Mutations in a minibinder against PhnG

The target is the phosphonate C-P lyase system protein PhnG from Pseudomonadota.

Target sequence: MINSTTEPEQPAVAARQRWLSILARAQDTDLIACLEQAPPLPAFHWLRSPEVGLIMVQGRIGGSGSAFNLGEMTISRGSIRDVAGRIGHGYTTGRRLKSIEWIARLDAVLQDTTLAPAYLTTVIEPLAQIQQAQRQTLAGKAAATEVKFFTLETMRS

Starting binder sequence: SFILTIIEDDVTAEITLSDDELKKDGVHNFTTESDKGTYYYPVEVEIENGQVTVTPIARMPKN

Predicted structure:
Amino acid sequence: MINSTTEPEQPAVAARQRWLSILARAQDTDLIACLEQAPPLPAFHWLRSPEVGLIMVQGRIGGSGSAFNLGEMTISRGSIRDVAGRIGHGYTTGRRLKSIEWIARLDAVLQDTTLAPAYLTTVIEPLAQIQQAQRQTLAGKAAATEVKFFTLETMRS
Amino acid sequence: SFILTIIEDDVTAEITLSDDELKKDGVHNFTTESDKGTYYYPVEVEIENGQVTVTPIARMPKN
Repeated sequence: MINSTTEPEQPAVAARQRWLSILARAQDTDLIACLEQAPPLPAFHWLRSPEVGLIMVQGRIGGSGSAFNLGEMTISRGSIRDVAGRIGHGYTTGRRLKSIEWIARLDAVLQDTTLAPAYLTTVIEPLAQIQQAQRQTLAGKAAATEVKFFTLETMRS
Repeated sequence: SFILTIIEDDVTAEITLSDDELKKDGVHNFTTESDKGTYYYPVEVEIENGQVTVTPIARMPKN
């Protein structure tokens, strides 16, 4: 049985969680544009070649209710080791195999505190800005992504 | 609260979103533990027109 919690994390872990979520949500065209401005990525080899998979998601309200299938999600995933021995992971929803290479390589190099600032500036922060702007633009209108949505009615605040 | 169960490659992860997390728009990061290791699970909460959409984004091994 796997349980999850939300806990305060060390600063390095929090930074990695942030760039992983930004990279996973990035549109491929935006990621490519950022990479054109970024330093070259270090050489690498695959530990897990890019593949498409399927996950099952279930939900329930409260701790004692019966679980219900909410849907299946297509995912893409892969892992690399770069020439400095760092391990990077790519994982997204949808069928995005090309992006898995870029995401995994970025995840690896970003773990190097000396190299990371250049990639933060050229890739991560611009992508974060695009995503923040897109969230503001989408208010009141839904644009479908390859991410599966599980909609809950909210209580008025 | 709302409880997500995610099943991938025979590994089951359970993520609990508190009522406070369901009211906060944005990405929430969870850490899960299993016999196969520690995983990060970012989950996005989107709030629009009184509806809350909860979307698991990714699963990443910690190392």

All structures and outcomes described here are computed predictions, and none comes from a binding experiment.

Round 1. The starting binder, which is the first template, receives E48M and V52A. E48 lies against target G140 and hydrogen-bonds to the backbone of target K141, while V52 rests on target L152. The variant ranks level with the template and is set aside. M48 finds no stable partner and A52 only grazes the target, suggesting that the original contacts matter little.

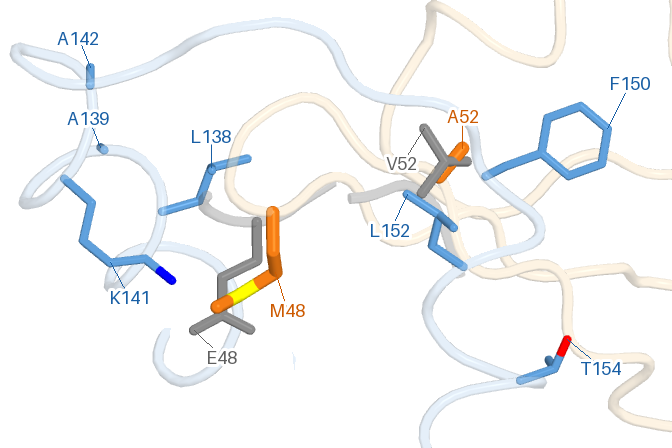
V52A and E48M near target K141, F150 and L152, with old side chains in gray, new ones in orange and target residues in blue. Here and below, any dashes link polar atoms that lie close in one sampled model; the text goes by what most predictions agree on, which may be fewer bonds.

Round 2. E48K is combined with V27I, at a residue that brushes target S21 and R25, and P42N, at one that brushes target S21. The combination is predicted to improve binding and becomes the template. I27 and N42 both settle against target S21, whereas K48 only skims target L138 and K141. Closer packing on the helix bearing S21 may explain the gain, though no single mutation can be credited.

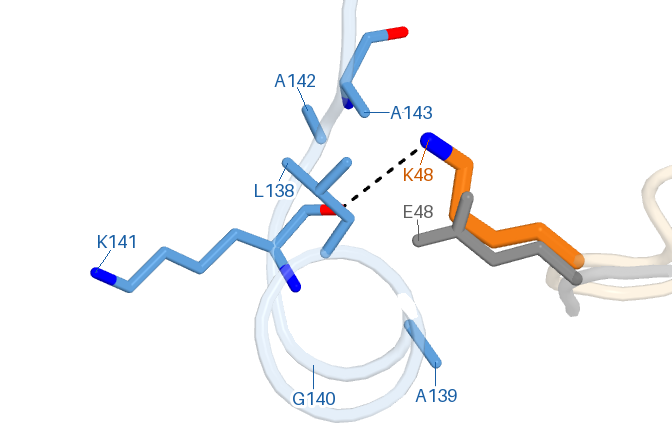
E48K beside target L138, G140 and K141.

Round 3. L4F enlarges a first-strand residue that sits on target V57, and K62E reverses a charge at the edge of target R16. This variant ranks far lower and is dropped. F4 still sits on target V57, and E62 has no lasting contact. The contacts do not explain so large a loss, although an aromatic ring may be a poor fit at position 4.

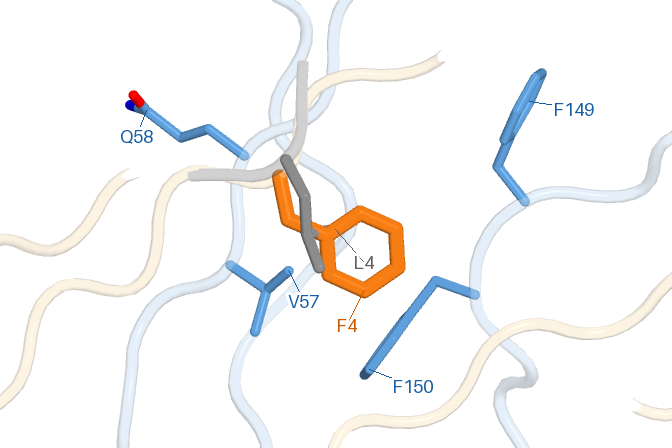
L4F with target V57, Q58, F149 and F150.

Round 4. L4R places a charge where leucine meets target V57. R59L removes an arginine that lies on target Y91, close to the like charges of target R48 and R77. The pair is predicted to diminish binding greatly and is discarded. No reliable bound arrangement emerges. A long, charged side chain may be unwelcome beside the nonpolar target V57, but R59L could also contribute.

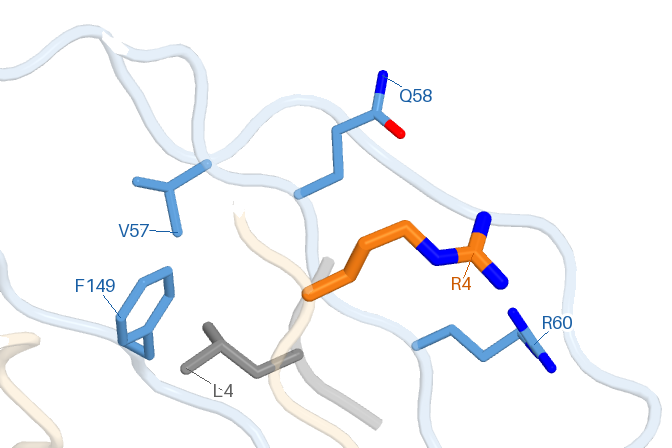
L4R laid onto the earlier design's pose, near target V57, Q58, R60 and F149.

Round 5. The mutations are E8Q, Y40S and K48Y. E8 forms a salt bridge with target R77, hydrogen-bonds to target Y91 and leans on target I55. Y40 covers target V13 and Q17, and K48 hardly reaches the target. The variant is expected to be a much weaker binder, so the template stays. Its position on the target cannot be modelled with confidence. Glutamine cannot form the salt bridge and serine lacks the ring's packing surface, so either loss, or both, may be responsible.

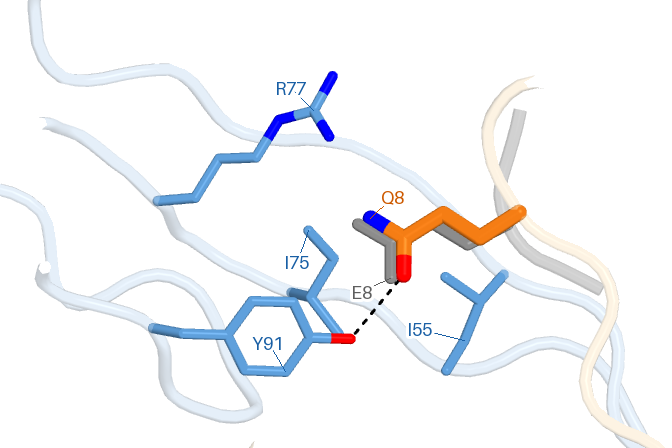
E8Q with target I55, I75, R77 and Y91.

Round 6. P56N alone replaces a proline in the binder's fifth strand that contacts target V57 and M73. It is predicted to boost binding and is carried forward. The binder shifts, and N56 hydrogen-bonds to the backbone of target S21 while packing against target A24 and R25. Binder I27 moves from target S21 to target R135, and binder I7 gains contact with target Q58. Proline is rigid and lacks a backbone NH, so removing it may let the strand seat better, whatever the new side chain adds.

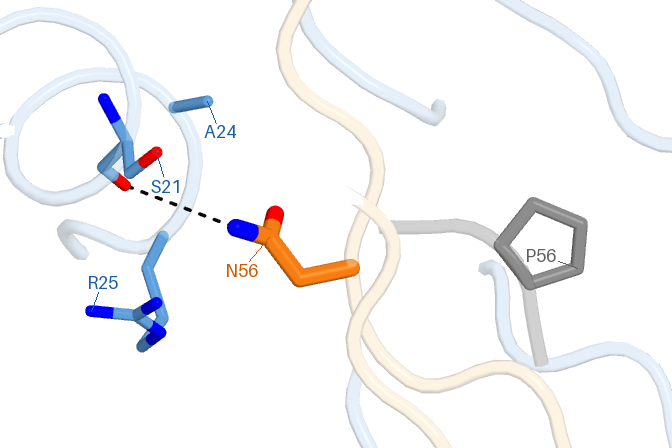
P56N near target S21, A24 and R25, with the old binder laid onto the new pose.

Round 7. E46K reverses a negative charge that lies close to target E146. The ranking is essentially unchanged, and the mutation is not kept. K46 makes no steady contact, so the apparent repulsion between the glutamates probably costs little.

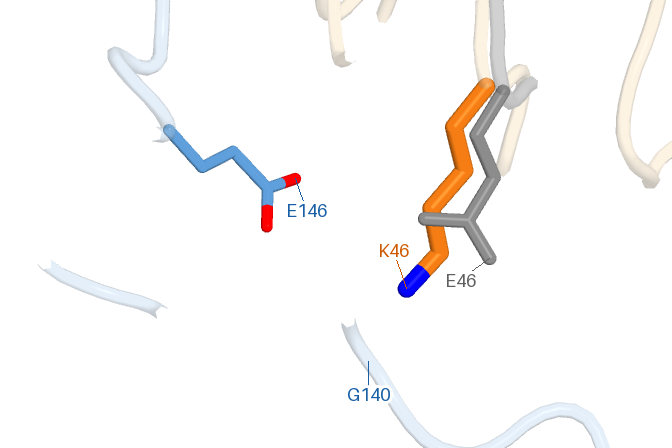
E46K near target G140 and E146.

Round 8. I3Q alters a residue that packs and shares backbone hydrogen bonding with target R60, while V54F enlarges one that touches target M73 and F149. Predicted binding stays about the same, and the template is retained. Q3 keeps the backbone pairing and leans toward target G63, and F54 reaches target V57, M73 and F150. Backbone bonding needs no particular side chain, which may explain the tolerance at position 3.

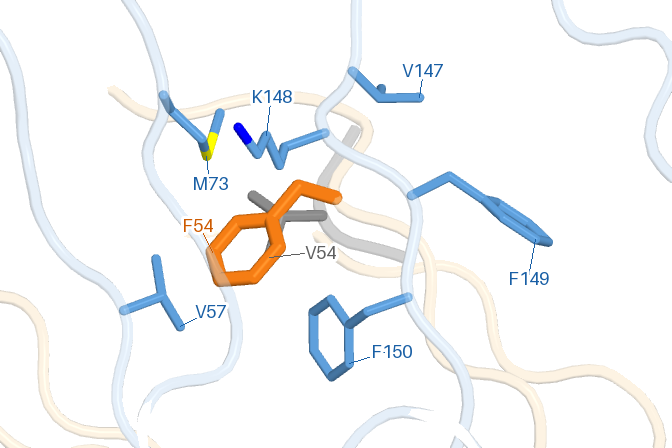
V54F among target V57, M73, F149 and F150.

Round 9. L4I changes the branching of the residue on target V57, and N29D adds a negative charge where asparagine just reaches target R25. The variant ranks higher and becomes the template. In a shifted pose, D29 forms salt bridges with target R25 and R135, I4 only lightly touches target V57, Q58 and L70, and binder F2 gains target F68. An acid between the arginines is a plausible source of the gain, although isoleucine's preference for strands may help too.

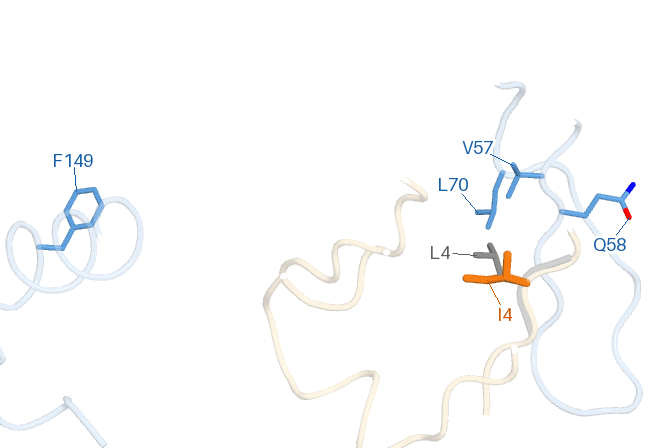
L4I with target V57, Q58, L70 and F149.

Round 10. F30Y, I57V and P61E are made together. F30 grazes target N3 and T5, I57 rests on target I55 and M73, and P61 lies against target R16 and H89. The variant ranks alongside the template and is not adopted. Y30 has no stable partner, V57 keeps the old packing and adds target T93, and E61 forms a salt bridge with target R48 and a hydrogen bond with target H89. These polar contacts may merely repay the cost of displacing water.

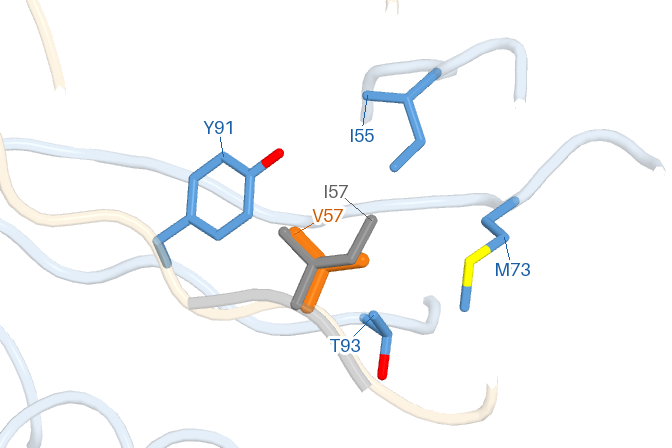
I57V with target I55, M73, Y91 and T93.

Round 11. T32S and S34D affect residues with no lasting target contact, and T55L affects one that skims target M73. No real change in binding is predicted, and the template stands. S32 and D34 remain unengaged, and L55 only brushes target M73, T93, K141 and V147. The pose shifts and binder F2 loses target F68 and L70, so those contacts seem dispensable here.

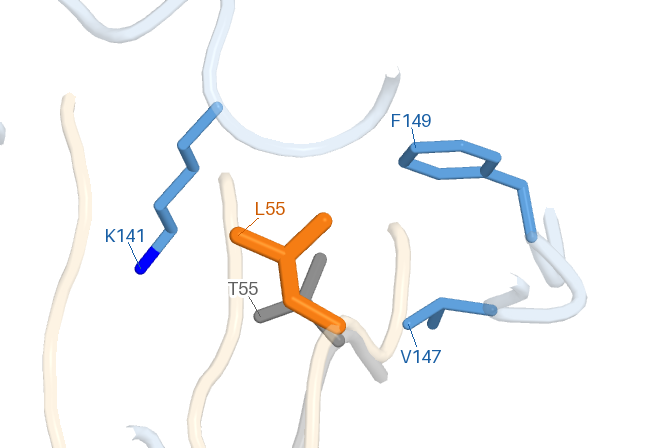
T55L near target K141, V147 and F149.

Round 12. The mutations are S1V, R59L and M60Q. S1 pairs through its backbone with target G62, R59 lies on target Y91 near target R77, and M60 packs against target R16, Q17 and L20. The set is predicted to impair binding and is dropped. The new residues largely keep the old contacts, and Q60 adds a hydrogen bond to the backbone of target Q17, but binder I6 leaves target I55 and binder Y40 leaves target Q17. The cause is unclear, though R59L also appears in round 4, hinting that arginine is useful despite the like charge nearby.

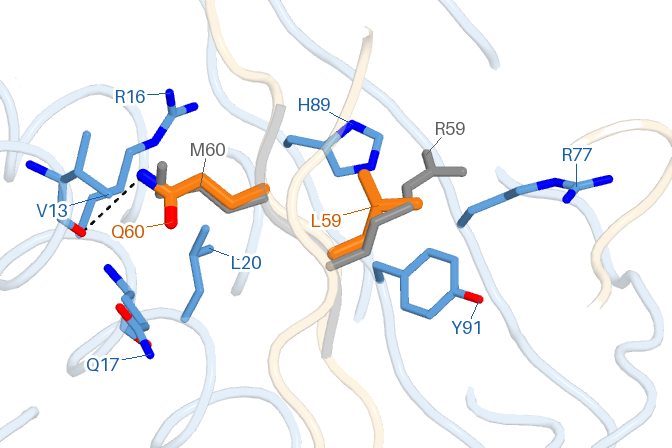
M60Q and R59L with target R16, Q17, L20, R77 and Y91.

Round 13. I4W and I6D alter the first strand, where I4 lightly touches target V57, Q58 and L70 and I6 packs against target I55. They come with F30Y, at the fringe of target N3 and T5. The variant is expected to be a weaker binder and is not kept. W4 and D6 both meet target I55, D6 forms a salt bridge with target R77, and Y30 is unengaged. The strand slips along the target: binder S1 pairs with target R60 instead of G62, and binder I3 with target Q58. This change of register probably outweighs the new salt bridge.

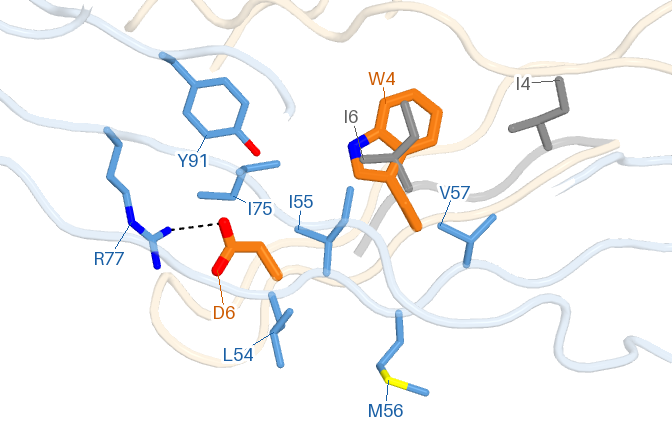
I6D and I4W near target I55, V57 and R77, with the old binder laid onto the new pose.

Round 14. F2L shrinks a residue nestled against target G59, R60, I61, F68 and L70, and S34D changes a loop residue without a steady partner. The pair ranks lower, leaving the template in place. L2 retains only target G59 and R60, the pose shifts, and binder D29 loses its salt bridge to target R25. D34 remains unengaged and was tolerated in round 11, so the missing aromatic ring is the likelier cause.

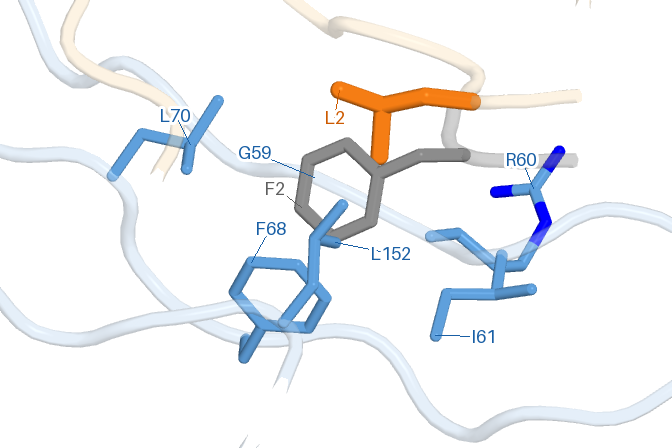
F2L with target G59, R60, I61, F68 and L70.

Round 15. I7T and M60S introduce small polar residues. I7 has backbone pairing with target M56 and packs on target M56 and Q58, while M60 covers target R16, Q17 and L20. The ranking holds steady, and neither mutation is retained. T7 keeps only the backbone pairing and S60 touches only target Q17, suggesting that the lost packing contributes little.

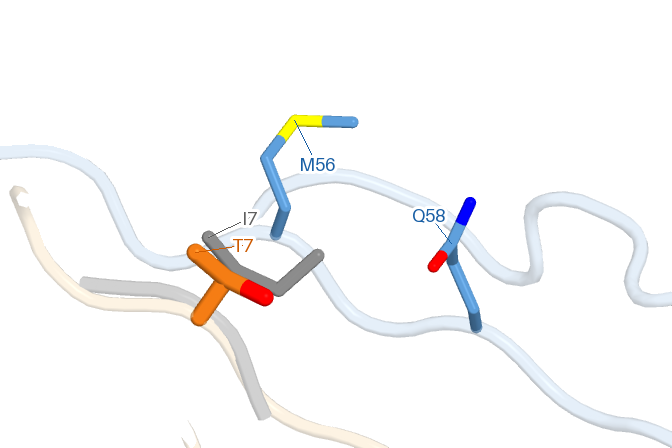
I7T beside target M56 and Q58.

Round 16. I7S alone shortens the side chain that lies across target M56 and Q58. The variant is expected to bind about as well as the template, which stays. S7 preserves the hydrogen bonding to the backbone of target M56, so this position appears to work mainly through its own backbone.

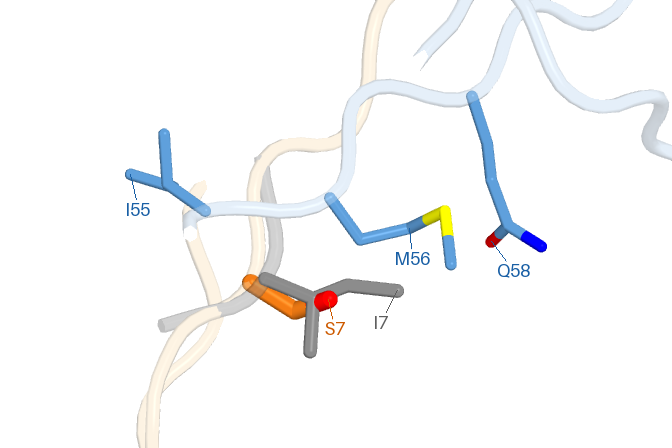
I7S with target I55, M56 and Q58.

Round 17. I27V trims a residue on target R135, and N56F puts a ring in place of the asparagine on target R25. Predicted binding is similar, and the pair is set aside. The pose shifts, F56 packs against target A24, R25 and T93, V27 only grazes target R135, and binder D29 loses its salt bridge to that arginine. Tolerance of such a different residue at position 56 suggests that round 6 owed more to removing proline than to adding asparagine.

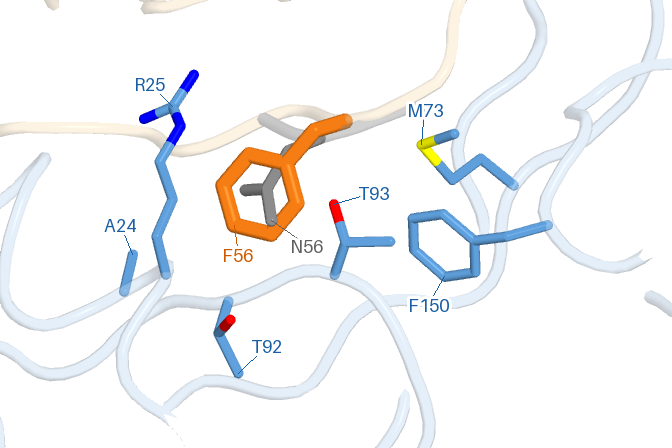
N56F with target A24, R25, M73 and T93.

Round 18. E14A removes an acid paired with target R60, T31R replaces a residue with a backbone hydrogen bond to target T6, and Y41L replaces one that brushes target Y91. The variant ranks about equal to the template and is not adopted. In a shifted pose, A14 and L41 have no stable partners, while R31 packs against and hydrogen-bonds to target Q17. The lost salt bridge may be minor, or offset by the new contact.

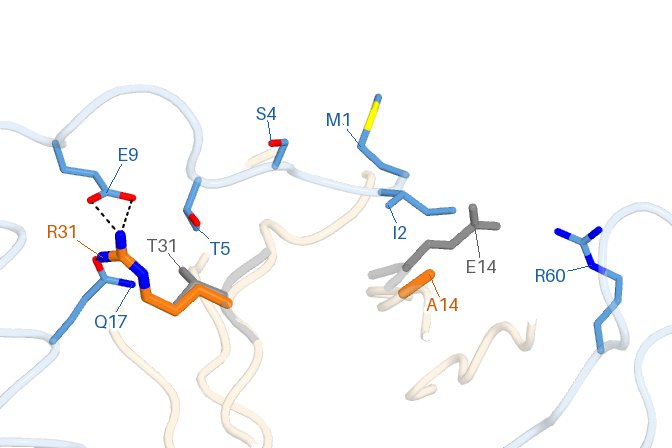
T31R and E14A near target S4, T5, Q17 and R60.

The best design is the template from round 9, carrying L4I, V27I, N29D, P42N, E48K and P56N. It ranks far higher than the starting binder, and its interface is predicted with confidence.

Final binder sequence: SFIITIIEDDVTAEITLSDDELKKDGIHDFTTESDKGTYYYNVEVEIKNGQVTVTNIARMPKN

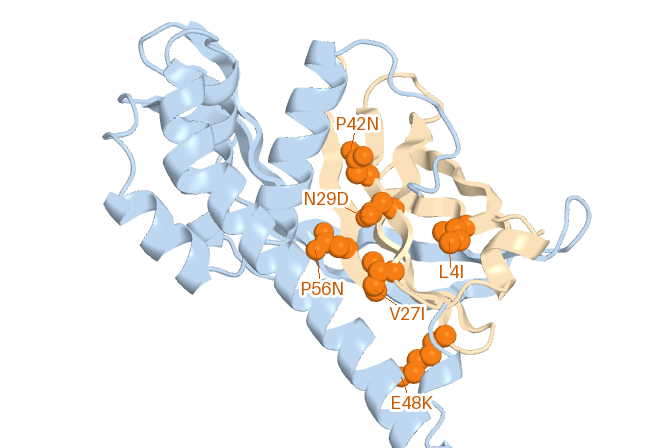
The final complex, with the target in pale blue, the binder in pale orange and side chains that differ from the start as orange spheres.

Against PhnG, the predictions favor a binder whose first strand pairs in register with the target's, joining the backbones of binder positions 1, 3, 5 and 7 to target G62, R60, Q58 and M56. Positions 3 and 7 accept polar side chains. The intervening positions appear more selective: phenylalanine at 2, leucine or isoleucine at 4, and a nonpolar residue at 6 against target I55.

The predictions also favor acids facing the target's arginines, with binder E8 and D9 at target R77 and binder D29 and E44 at target R25 and R135, although none of these was tested alone. Binder Y40 over target V13 and Q17, and binder R59 on target Y91, seem worth keeping. Position 56 accepts asparagine or phenylalanine. The features to avoid are proline at 56 and, judging from combined mutations, a smaller residue at 2, an aromatic or charged residue at 4, aspartate at 6, leucine at 59, and the joint loss of E8 and Y40.